# Mutating a minibinder against the Helicobacter pylori outer-membrane lipoprotein carrier protein

Target sequence: KSPPTLSKEEEVLQHLQSFSAHFKQVLKNEKPLVYYGVLKAKAPNWALWVYEKPLKKEIYMNDKEVVIYEPNLFQATITPLKDKTDFFTILKRLKKQDDGSFKTTINKTTYRLVFKDGKPFSLEFKDGMNNLVTITFSQAEINPTIADEIFVFKPKDENIDIVRQ

Starting binder: MLRAEIRQIVREALKRPDVVVIVETYDGERLRVKADYLTFPGIFVYVIEDGSLVGDEEVERVIIEPR

A model of the two together, with the target as the first chain:
């Protein structure tokens, strides 16, 4: 049987089941906002974004909602995922462009992924207030073993404050 | 005052057309807020009237004034 002719990057996306990387997030502005952390993601639609600087925050994403856990504040905020998209939903819809980048549009937001050295390197989009956001990955691992339970929001302290929006 | 409390105060005050919402940064800068929002994947951001952005982690307090 004949295999499809895919670039190496297309094959990575086609067979991606899990992803781990350090990230730098920049909200472009005259004075940019810069954040650092670690992303772990697992198909079909789970993601955990752990912010380390300048603040500590854990973002749990699934197909229904986003849980924003701020352990130092003893608070979790739960918000609907309706206009927000998880990492794997974006990746599954990407289409290769003539310049070698990958793009998709979800809910009027265009996401652009660039590969470097055969791995996802950067994700770029304009957010809901039309600000340019660039998330750059480093130390990326393709298809690492990741335990399912890390994606379950399970705070250690039973006395956290839960805010639903 | 905790960061989450400030976010809630700002969110509720922005619904009131009779007030001005001001955030004060740890550097002492006072900025008039026109909107707040959450950007993917999960950072709370204040939009200042001049178009600049302030992450909620930079804000020390909120001040609500009559318009």
């Amino acid at each position: 049987k004949s295999p499809p002719t895919l670039s190496k990057e297309e094959e990575v996306l086609q067979h991606l089941q899990s992803f781990s990387a350090h990230f730098k997030q920049v909200l472009k502005n005259e004075k940019p906002l810069v954040y650092y952390g670690v992303l772990k993601a697992k198909a079909p639609n789970w993601a955990l974004w752990v912010y380390e600087k300048p603040l500590k925050k854990e973002i749990y994403m699934n197909d229904k909602e986003v849980v924003i856990y701020e352990p130092n504040l003893f608070q979790a905020t739960i918000t609907p995922l309706k206009d927000k998209t998880d990492f794997f939903t974006i990746l599954k819809r990407l289409k290769k462009q003539d310049d070698g980048s990958f793009k998709t549009t979800i809910n009027k937001t265009t996401y652009r992924l660039v590969f470097k050295d055969g791995k996802p390197f950067s994700l770029e989009f304009k957010d809901g207030m039309n600000n340019l956001v660039t998330i750059t990955f480093s130390q990326a691992e393709i298809n690492p073993t990741i335990a399912d339970e890390i994606f379950v929001f399970k705070p250690k302290d039973e006395n956290i404050d839960i805010v639903r929006q | 005052m905790l960061r989450a409390e400030i976010r809630q105060i700002v969110r509720e005050a922005l619904k009131r057309p009779d007030v001005v919402v001001i955030v004060e940064t740890y550097d002492g800068e006072r900025l008039r807020v026109k909107a707040d929002y959450l950007t993917f994947p999960g950072i709370f951001v204040y939009v200042i009237e001049d178009g600049s952005l302030v992450g909620d982690e930079e804000v020390e307090r909120v001040i609500i004034e009559p318009r």

All structures and binding outcomes here come from computation, and none has been measured.

## Candidate 1: T39S

Does the methyl group at binder position 39 matter?

Result: T39S is predicted to improve binding slightly and becomes the incumbent, the design that later mutations build on. This strand 3 residue keeps its hydrogen bond to target D127 but leaves target L27. The contacts do not explain the gain.

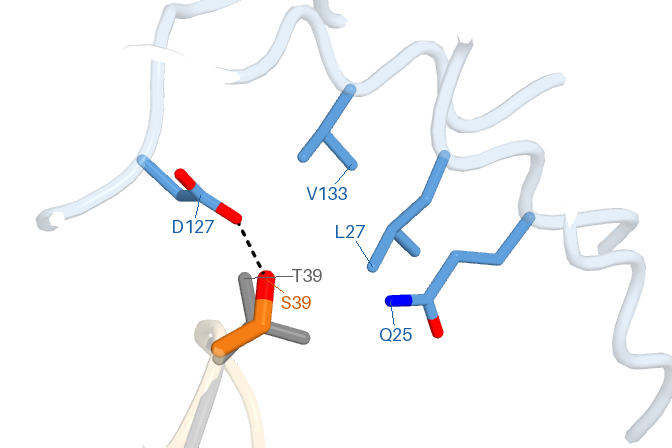
T39S, with the old side chain gray, the new one orange, and target L27 and D127 blue. The close-ups each come from a single predicted structure, whose polar contacts are dashed; the description keeps to bonds found in a majority of the models.

## Candidate 2: A4N, P41V, V45W

What happens when helix 1, a loop and strand 4 change together?

Result: Predicted binding is greatly reduced, so the incumbent stays. Binder P41 had rested against target W49 and Y51, and V45 against target L33, while A4 was peripheral. The mutant cannot be placed reliably, so a reshaped loop or an oversized tryptophan are only possible causes.

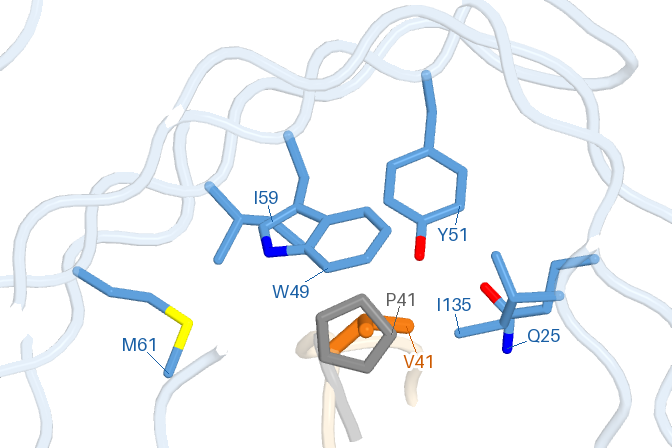
P41V with target W49 and Y51.

## Candidate 3: F40K, F44W, S52H, L53S

Can polar residues stand in for hydrophobic ones?

Result: The modelled interaction gets much weaker, and the mutations are dropped. Binder F40, in the loop, had nestled among target W49, M61 and F125; lysine instead pairs with target D83. Binder S53 keeps a backbone hydrogen bond but loses leucine's packing on target L27, N29, L33 and N131. With W44 still meeting target I68, lost hydrophobic contact at 40 and 53 is the likelier cause.

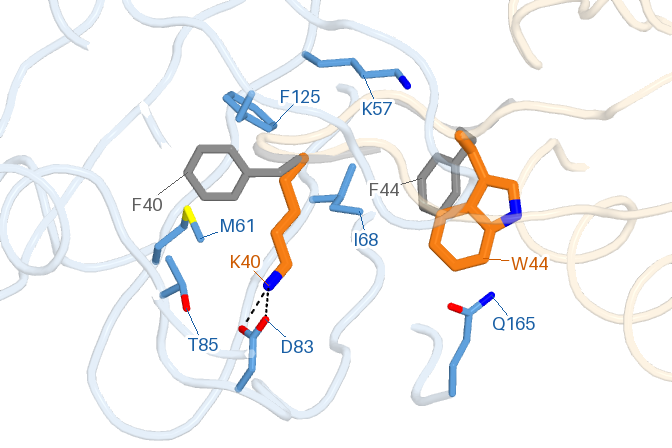
F40K and F44W with target M61, I68, D83 and F125.

## Candidate 4: I43F

How does an aromatic ring fare at this strand 4 position?

Result: I43F is predicted to impair binding severely and is discarded. The ring keeps target Y35 and Y51 and also reaches K57 and I59. However, binder L38 leaves target I68, and F40 loses its backbone hydrogen bond to target Q25. The extra bulk probably displaces its neighbours.

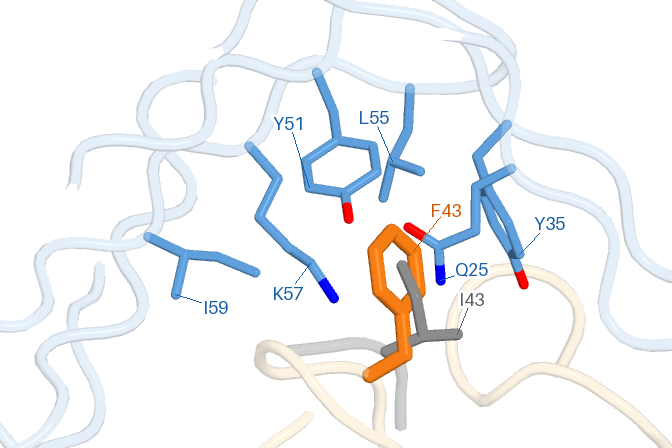
I43F among target Y35, Y51, K57 and I59.

## Candidate 5: L2T, F40Y, I43V

What about a hydroxyl at 40 and smaller residues at 2 and 43?

Result: Predicted binding is improved, and all three mutations enter the incumbent. Binder Y40 retains target M61 and F125 while hydrogen bonding to the backbone of target T85 and F87. V43 still meets both target tyrosines, and position 2 shifts from target Q75 to L73. No single mutation can be credited.

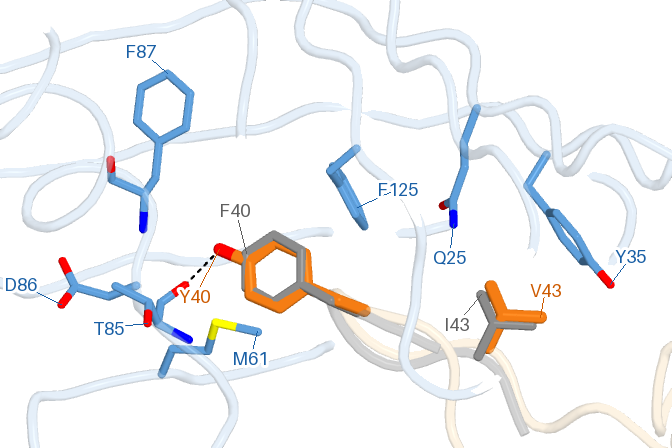
F40Y and I43V with target Y35, M61, T85 and F87.

## Candidate 6: Q8R, E12R, F44Y

Do two helix arginines and a strand tyrosine make a difference?

Result: Predicted binding is essentially unchanged, and the incumbent stands. Neither arginine settles against the target, and binder Y44 lies against target I68 as phenylalanine did.

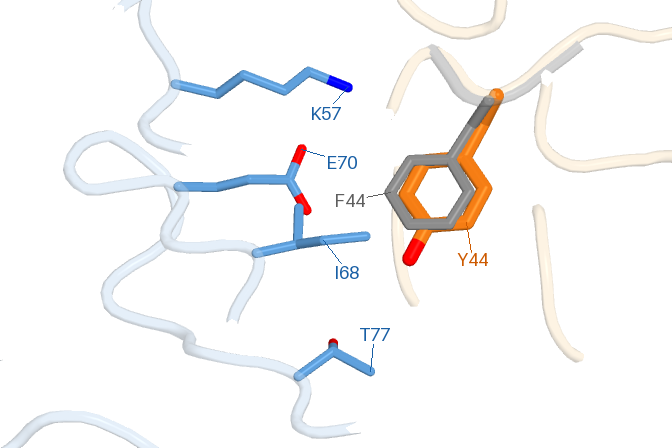
F44Y beside target K57 and I68.

## Candidate 7: D27E, Y40F, F44Y, E49V

What if the hydroxyl moves from 40 to 44, alongside two other loop mutations?

Result: The candidate is about level by the score and is not kept. Binder F40 loses tyrosine's side-chain hydrogen bonds but preserves its packing, suggesting that the ring matters most. Y44 drifts off target I68, while positions 27 and 49 make little or no contact.

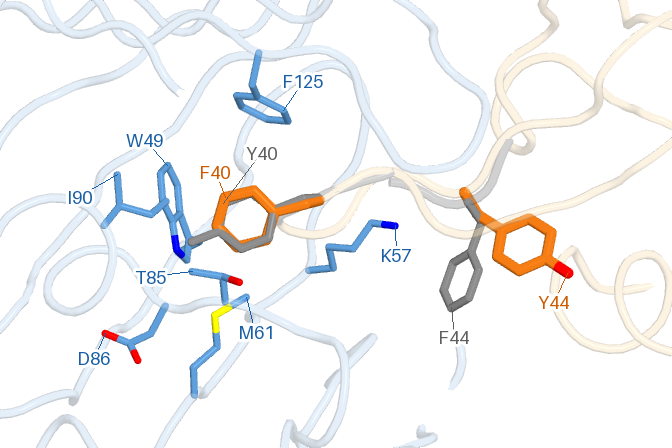
Y40F and F44Y with target K57, M61 and F125.

## Candidate 8: S39L, Y40V, S52T

Can aliphatic side chains serve at 39 and 40?

Result: This is expected to be a far weaker binder and is set aside. Binder L39 trades the hydrogen bond to target D127 for contact with L27 and V133. V40 meets target K84 instead of M61, T85, I90 and F125, and is probably too short to fill that pocket. Either loss could contribute.

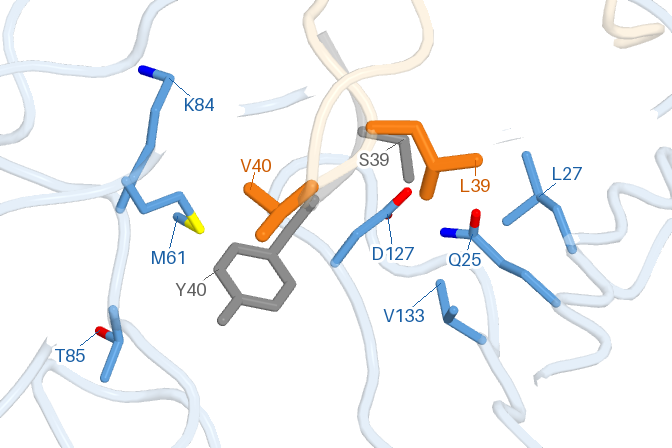
Y40V and S39L with target M61, K84 and D127.

## Candidate 9: P41F, G42W, V45W, S52N

Is there room for three more aromatic residues?

Result: The candidate is far inferior by the score, leaving the incumbent in place. Binder G42 had made a backbone hydrogen bond to target K57, near the compact P41 and V45. Crowding is plausible, but the modelled placement is too uncertain to show new contacts.

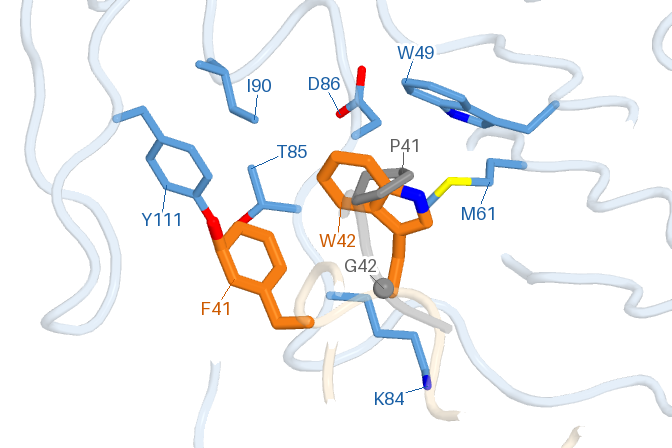
G42W and P41F with target W49, M61 and I90, the old binder laid onto the new pose.

## Candidate 10: Q8H, R11T, S39E, F44I

How does the target respond to a more negative binder?

Result: The modelled interaction gets weaker, and nothing is carried forward. Binder E39 puts a negative charge beside target D127, where serine had hydrogen bonded, so repulsion is a likely factor. T11 also loses arginine's hydrogen bond to target Q165, and I44 loses target I68.

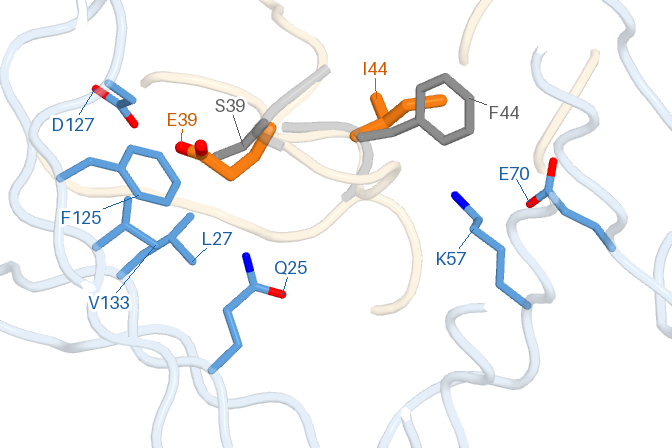
S39E and F44I with target L27, K57 and D127.

## Candidate 11: R32E, Y40F, S52R

What does phenylalanine at 40 do alongside two charge changes?

Result: Predicted binding hardly moves, so the incumbent remains. Binder F40 holds target M61 and F125 without the hydroxyl's bonds. E32 makes no lasting contact, and R52 only grazes target N29 and E30.

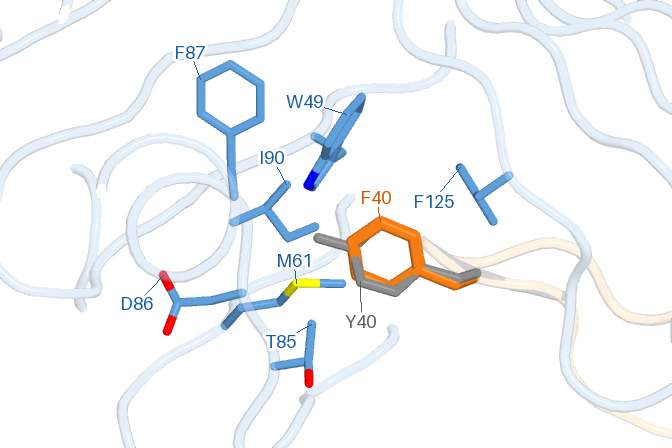
Y40F near target M61, T85 and F125.

## Candidate 12: R30V, Y40F, E49V

And if Y40F comes with two valines in place of charged residues?

Result: The modelled interaction is about as strong as before, and the incumbent is retained. Neither valine engages the target, while binder F40 sits against target M61, I90 and F125. Again the hydroxyl looks dispensable.

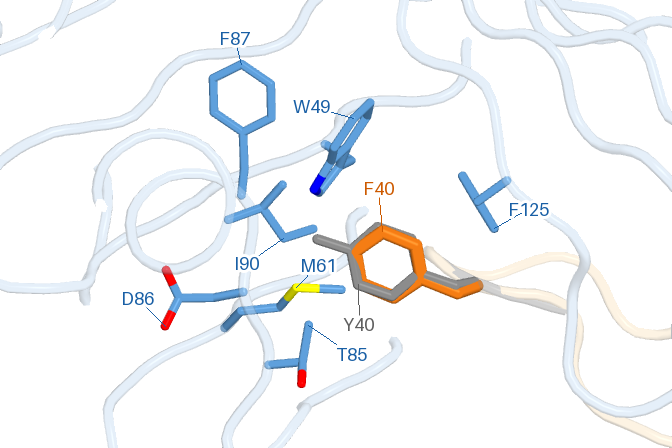
Y40F with target M61, I90 and F125.

## Candidate 13: T2N, Q8R, S52R, E57F

What follows when a loop glutamate turns aromatic, with three peripheral mutations?

Result: The set is predicted to improve binding slightly and becomes the incumbent. Binder F57 gives up a hydrogen bond to target Y35 but still lies against Y35, P54 and L55, a largely nonpolar patch that may suit a ring. N2 keeps target L73, while R8 and R52 make little or no contact. Elsewhere, binder R3 gains target L55 and V43 gains target L27. The source of the gain is not isolated.

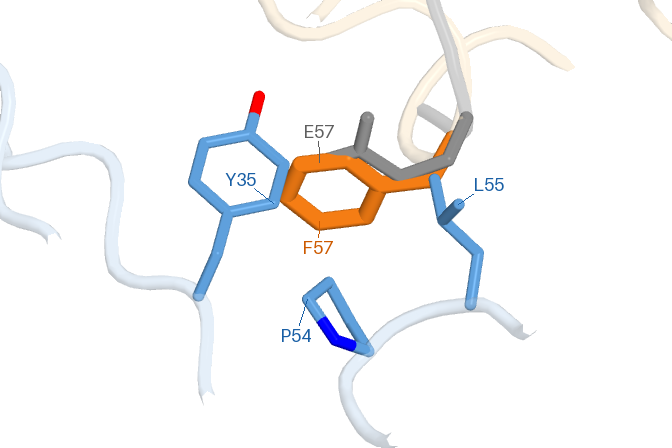
E57F against target Y35, P54 and L55.

## Candidate 14: S39T

What does restoring threonine do in this background?

Result: Predicted binding is effectively unchanged, and serine stays. Binder T39 regains target L27 and keeps the hydrogen bond to target D127. Serine's earlier edge therefore seems marginal or dependent on context.

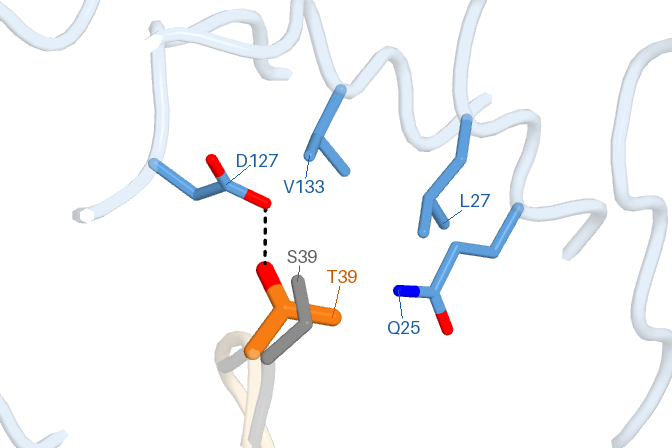
S39T beside target L27 and D127.

## Candidate 15: Y37N, R52Q, F57E

Does the binder need its rings at 37 and 57?

Result: The candidate roughly ties by the score and is not adopted. On strand 3, binder N37 loses the hydrogen bond to target N131 but still bonds to D127 and touches M129. E57 recovers its bond to target Y35. The polar replacements appear to cover much of the rings' role.

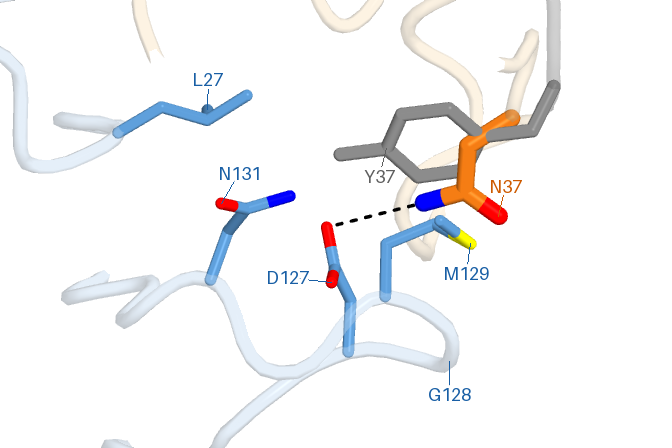
Y37N with target D127, M129 and N131.

## Candidate 16: Y40F, F44Y, F57E

What if the rings at 40 and 44 swap and glutamate returns at 57?

Result: This is expected to be a comparable binder, so the incumbent holds. Binder F40 loses its hydrogen bond to target T85 but adds W49 and I90 as neighbours. Y44 keeps target I68, and E57 exchanges target L55 for a bond to Y35. These trades may balance.

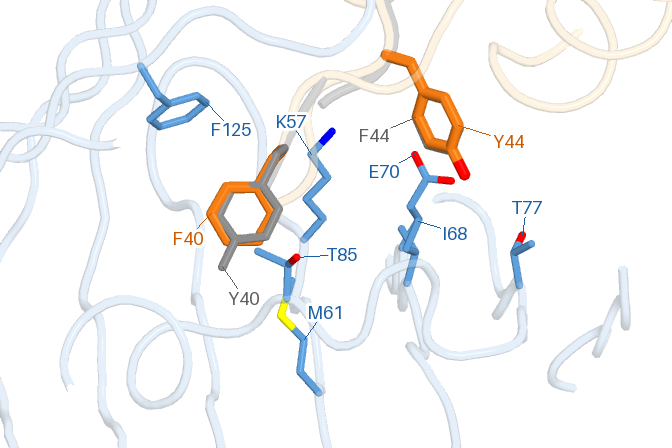
Y40F and F44Y with target M61, I68 and T85.

## Candidate 17: Y40F, R52S, F57E

How do three reversions to the starting sequence fare?

Result: Predicted binding stays about the same, and the reversions are not kept. Binder F40 occupies the hydrophobic pocket, S52 merely brushes target N29, and E57 covers the same patch as phenylalanine. Both versions of each position seem tolerated.

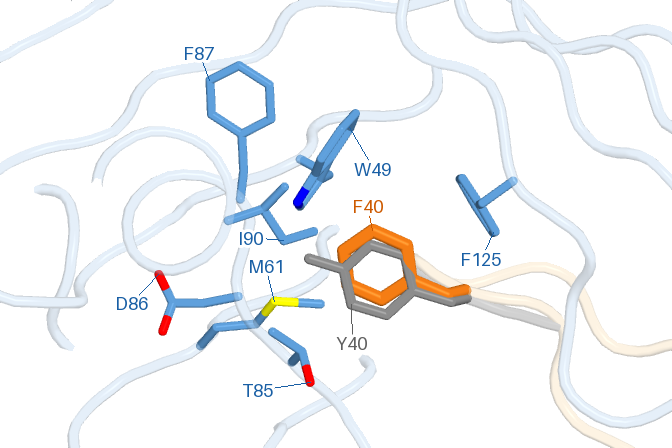
Y40F among target W49, M61, I90 and F125.

## Candidate 18: S39T, V43P, G55A, F57E

Can strand 4 take a proline alongside three other mutations?

Result: The set is predicted to impair binding greatly and is rejected. Binder P43 loses target Y51, L38 leaves target I68, and T39 no longer hydrogen bonds to target D127. Proline lacks a backbone NH and may distort the strand. S39T and F57E are tolerated elsewhere, but G55A, which adds contact with target L33, could share the blame.

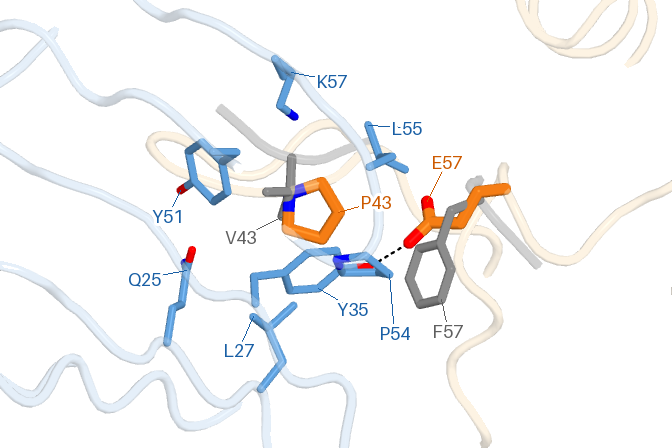
V43P and F57E with target Y35, Y51 and L55.

## Candidate 19: S39T, Y40F, F57E

What happens with the starting residues back at 39, 40 and 57?

Result: The modelled interaction is little changed, and the incumbent remains. Binder T39 bonds to target D127, F40 fills the pocket, and E57 bonds to target Y35. This hints that the overall gain lies largely elsewhere, perhaps at position 43 or 2, though no candidate isolates it.

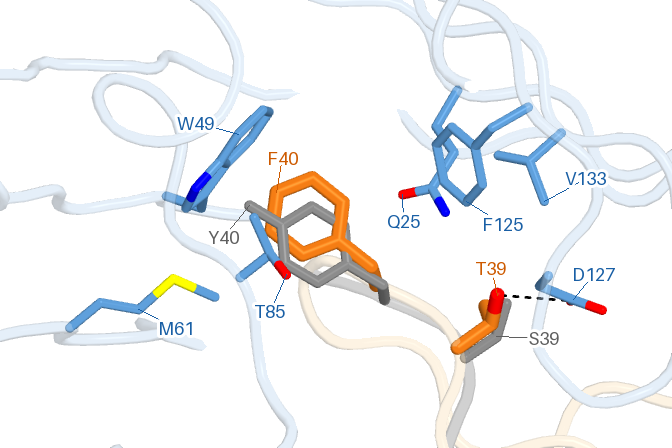
Y40F and S39T with target W49, F125 and D127.

## The best design

Candidate 13 is the best overall, carrying L2N, Q8R, T39S, F40Y, I43V, S52R and E57F. It is expected to be a far stronger binder than the start, and its interface is predicted with confidence.

Final sequence: MNRAEIRRIVREALKRPDVVVIVETYDGERLRVKADYLSYPGVFVYVIEDGRLVGDFEVERVIIEPR

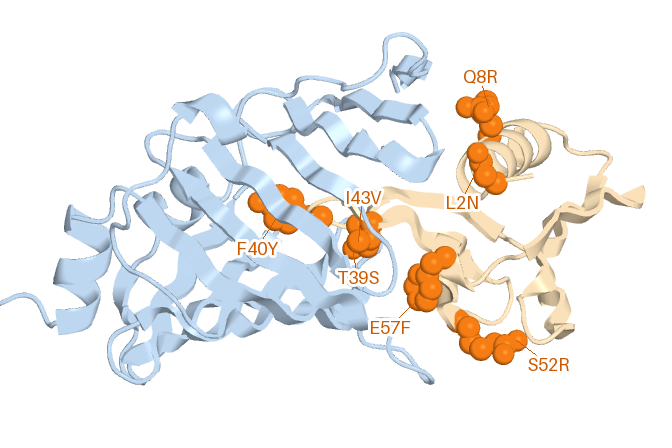
The final complex, with the target pale blue, the binder pale orange and side chains that differ from the start as orange spheres.

## What this target wants from a binder

The predictions favor an interface built around binder positions 37 to 45. Position 40 suits tyrosine or phenylalanine, reaching target M61 and F125. Position 39 suits serine or threonine, whose hydroxyl bonds to target D127. Position 43 suits a compact branched residue such as valine against target Y35 and Y51.

Around that core, the favored designs retain binder L38, P41, G42, V45 and L53, a phenylalanine or tyrosine at 44, and R3 and R7 for salt bridges to target E70, although these are not tested singly. Binder positions 37, 52 and 57 appear more forgiving.

The clearest thing to avoid is phenylalanine at 43. Combined mutations also argue against proline there, lysine or valine at 40, glutamate or leucine at 39, serine at 53, and large aromatics at 41, 42 and 45.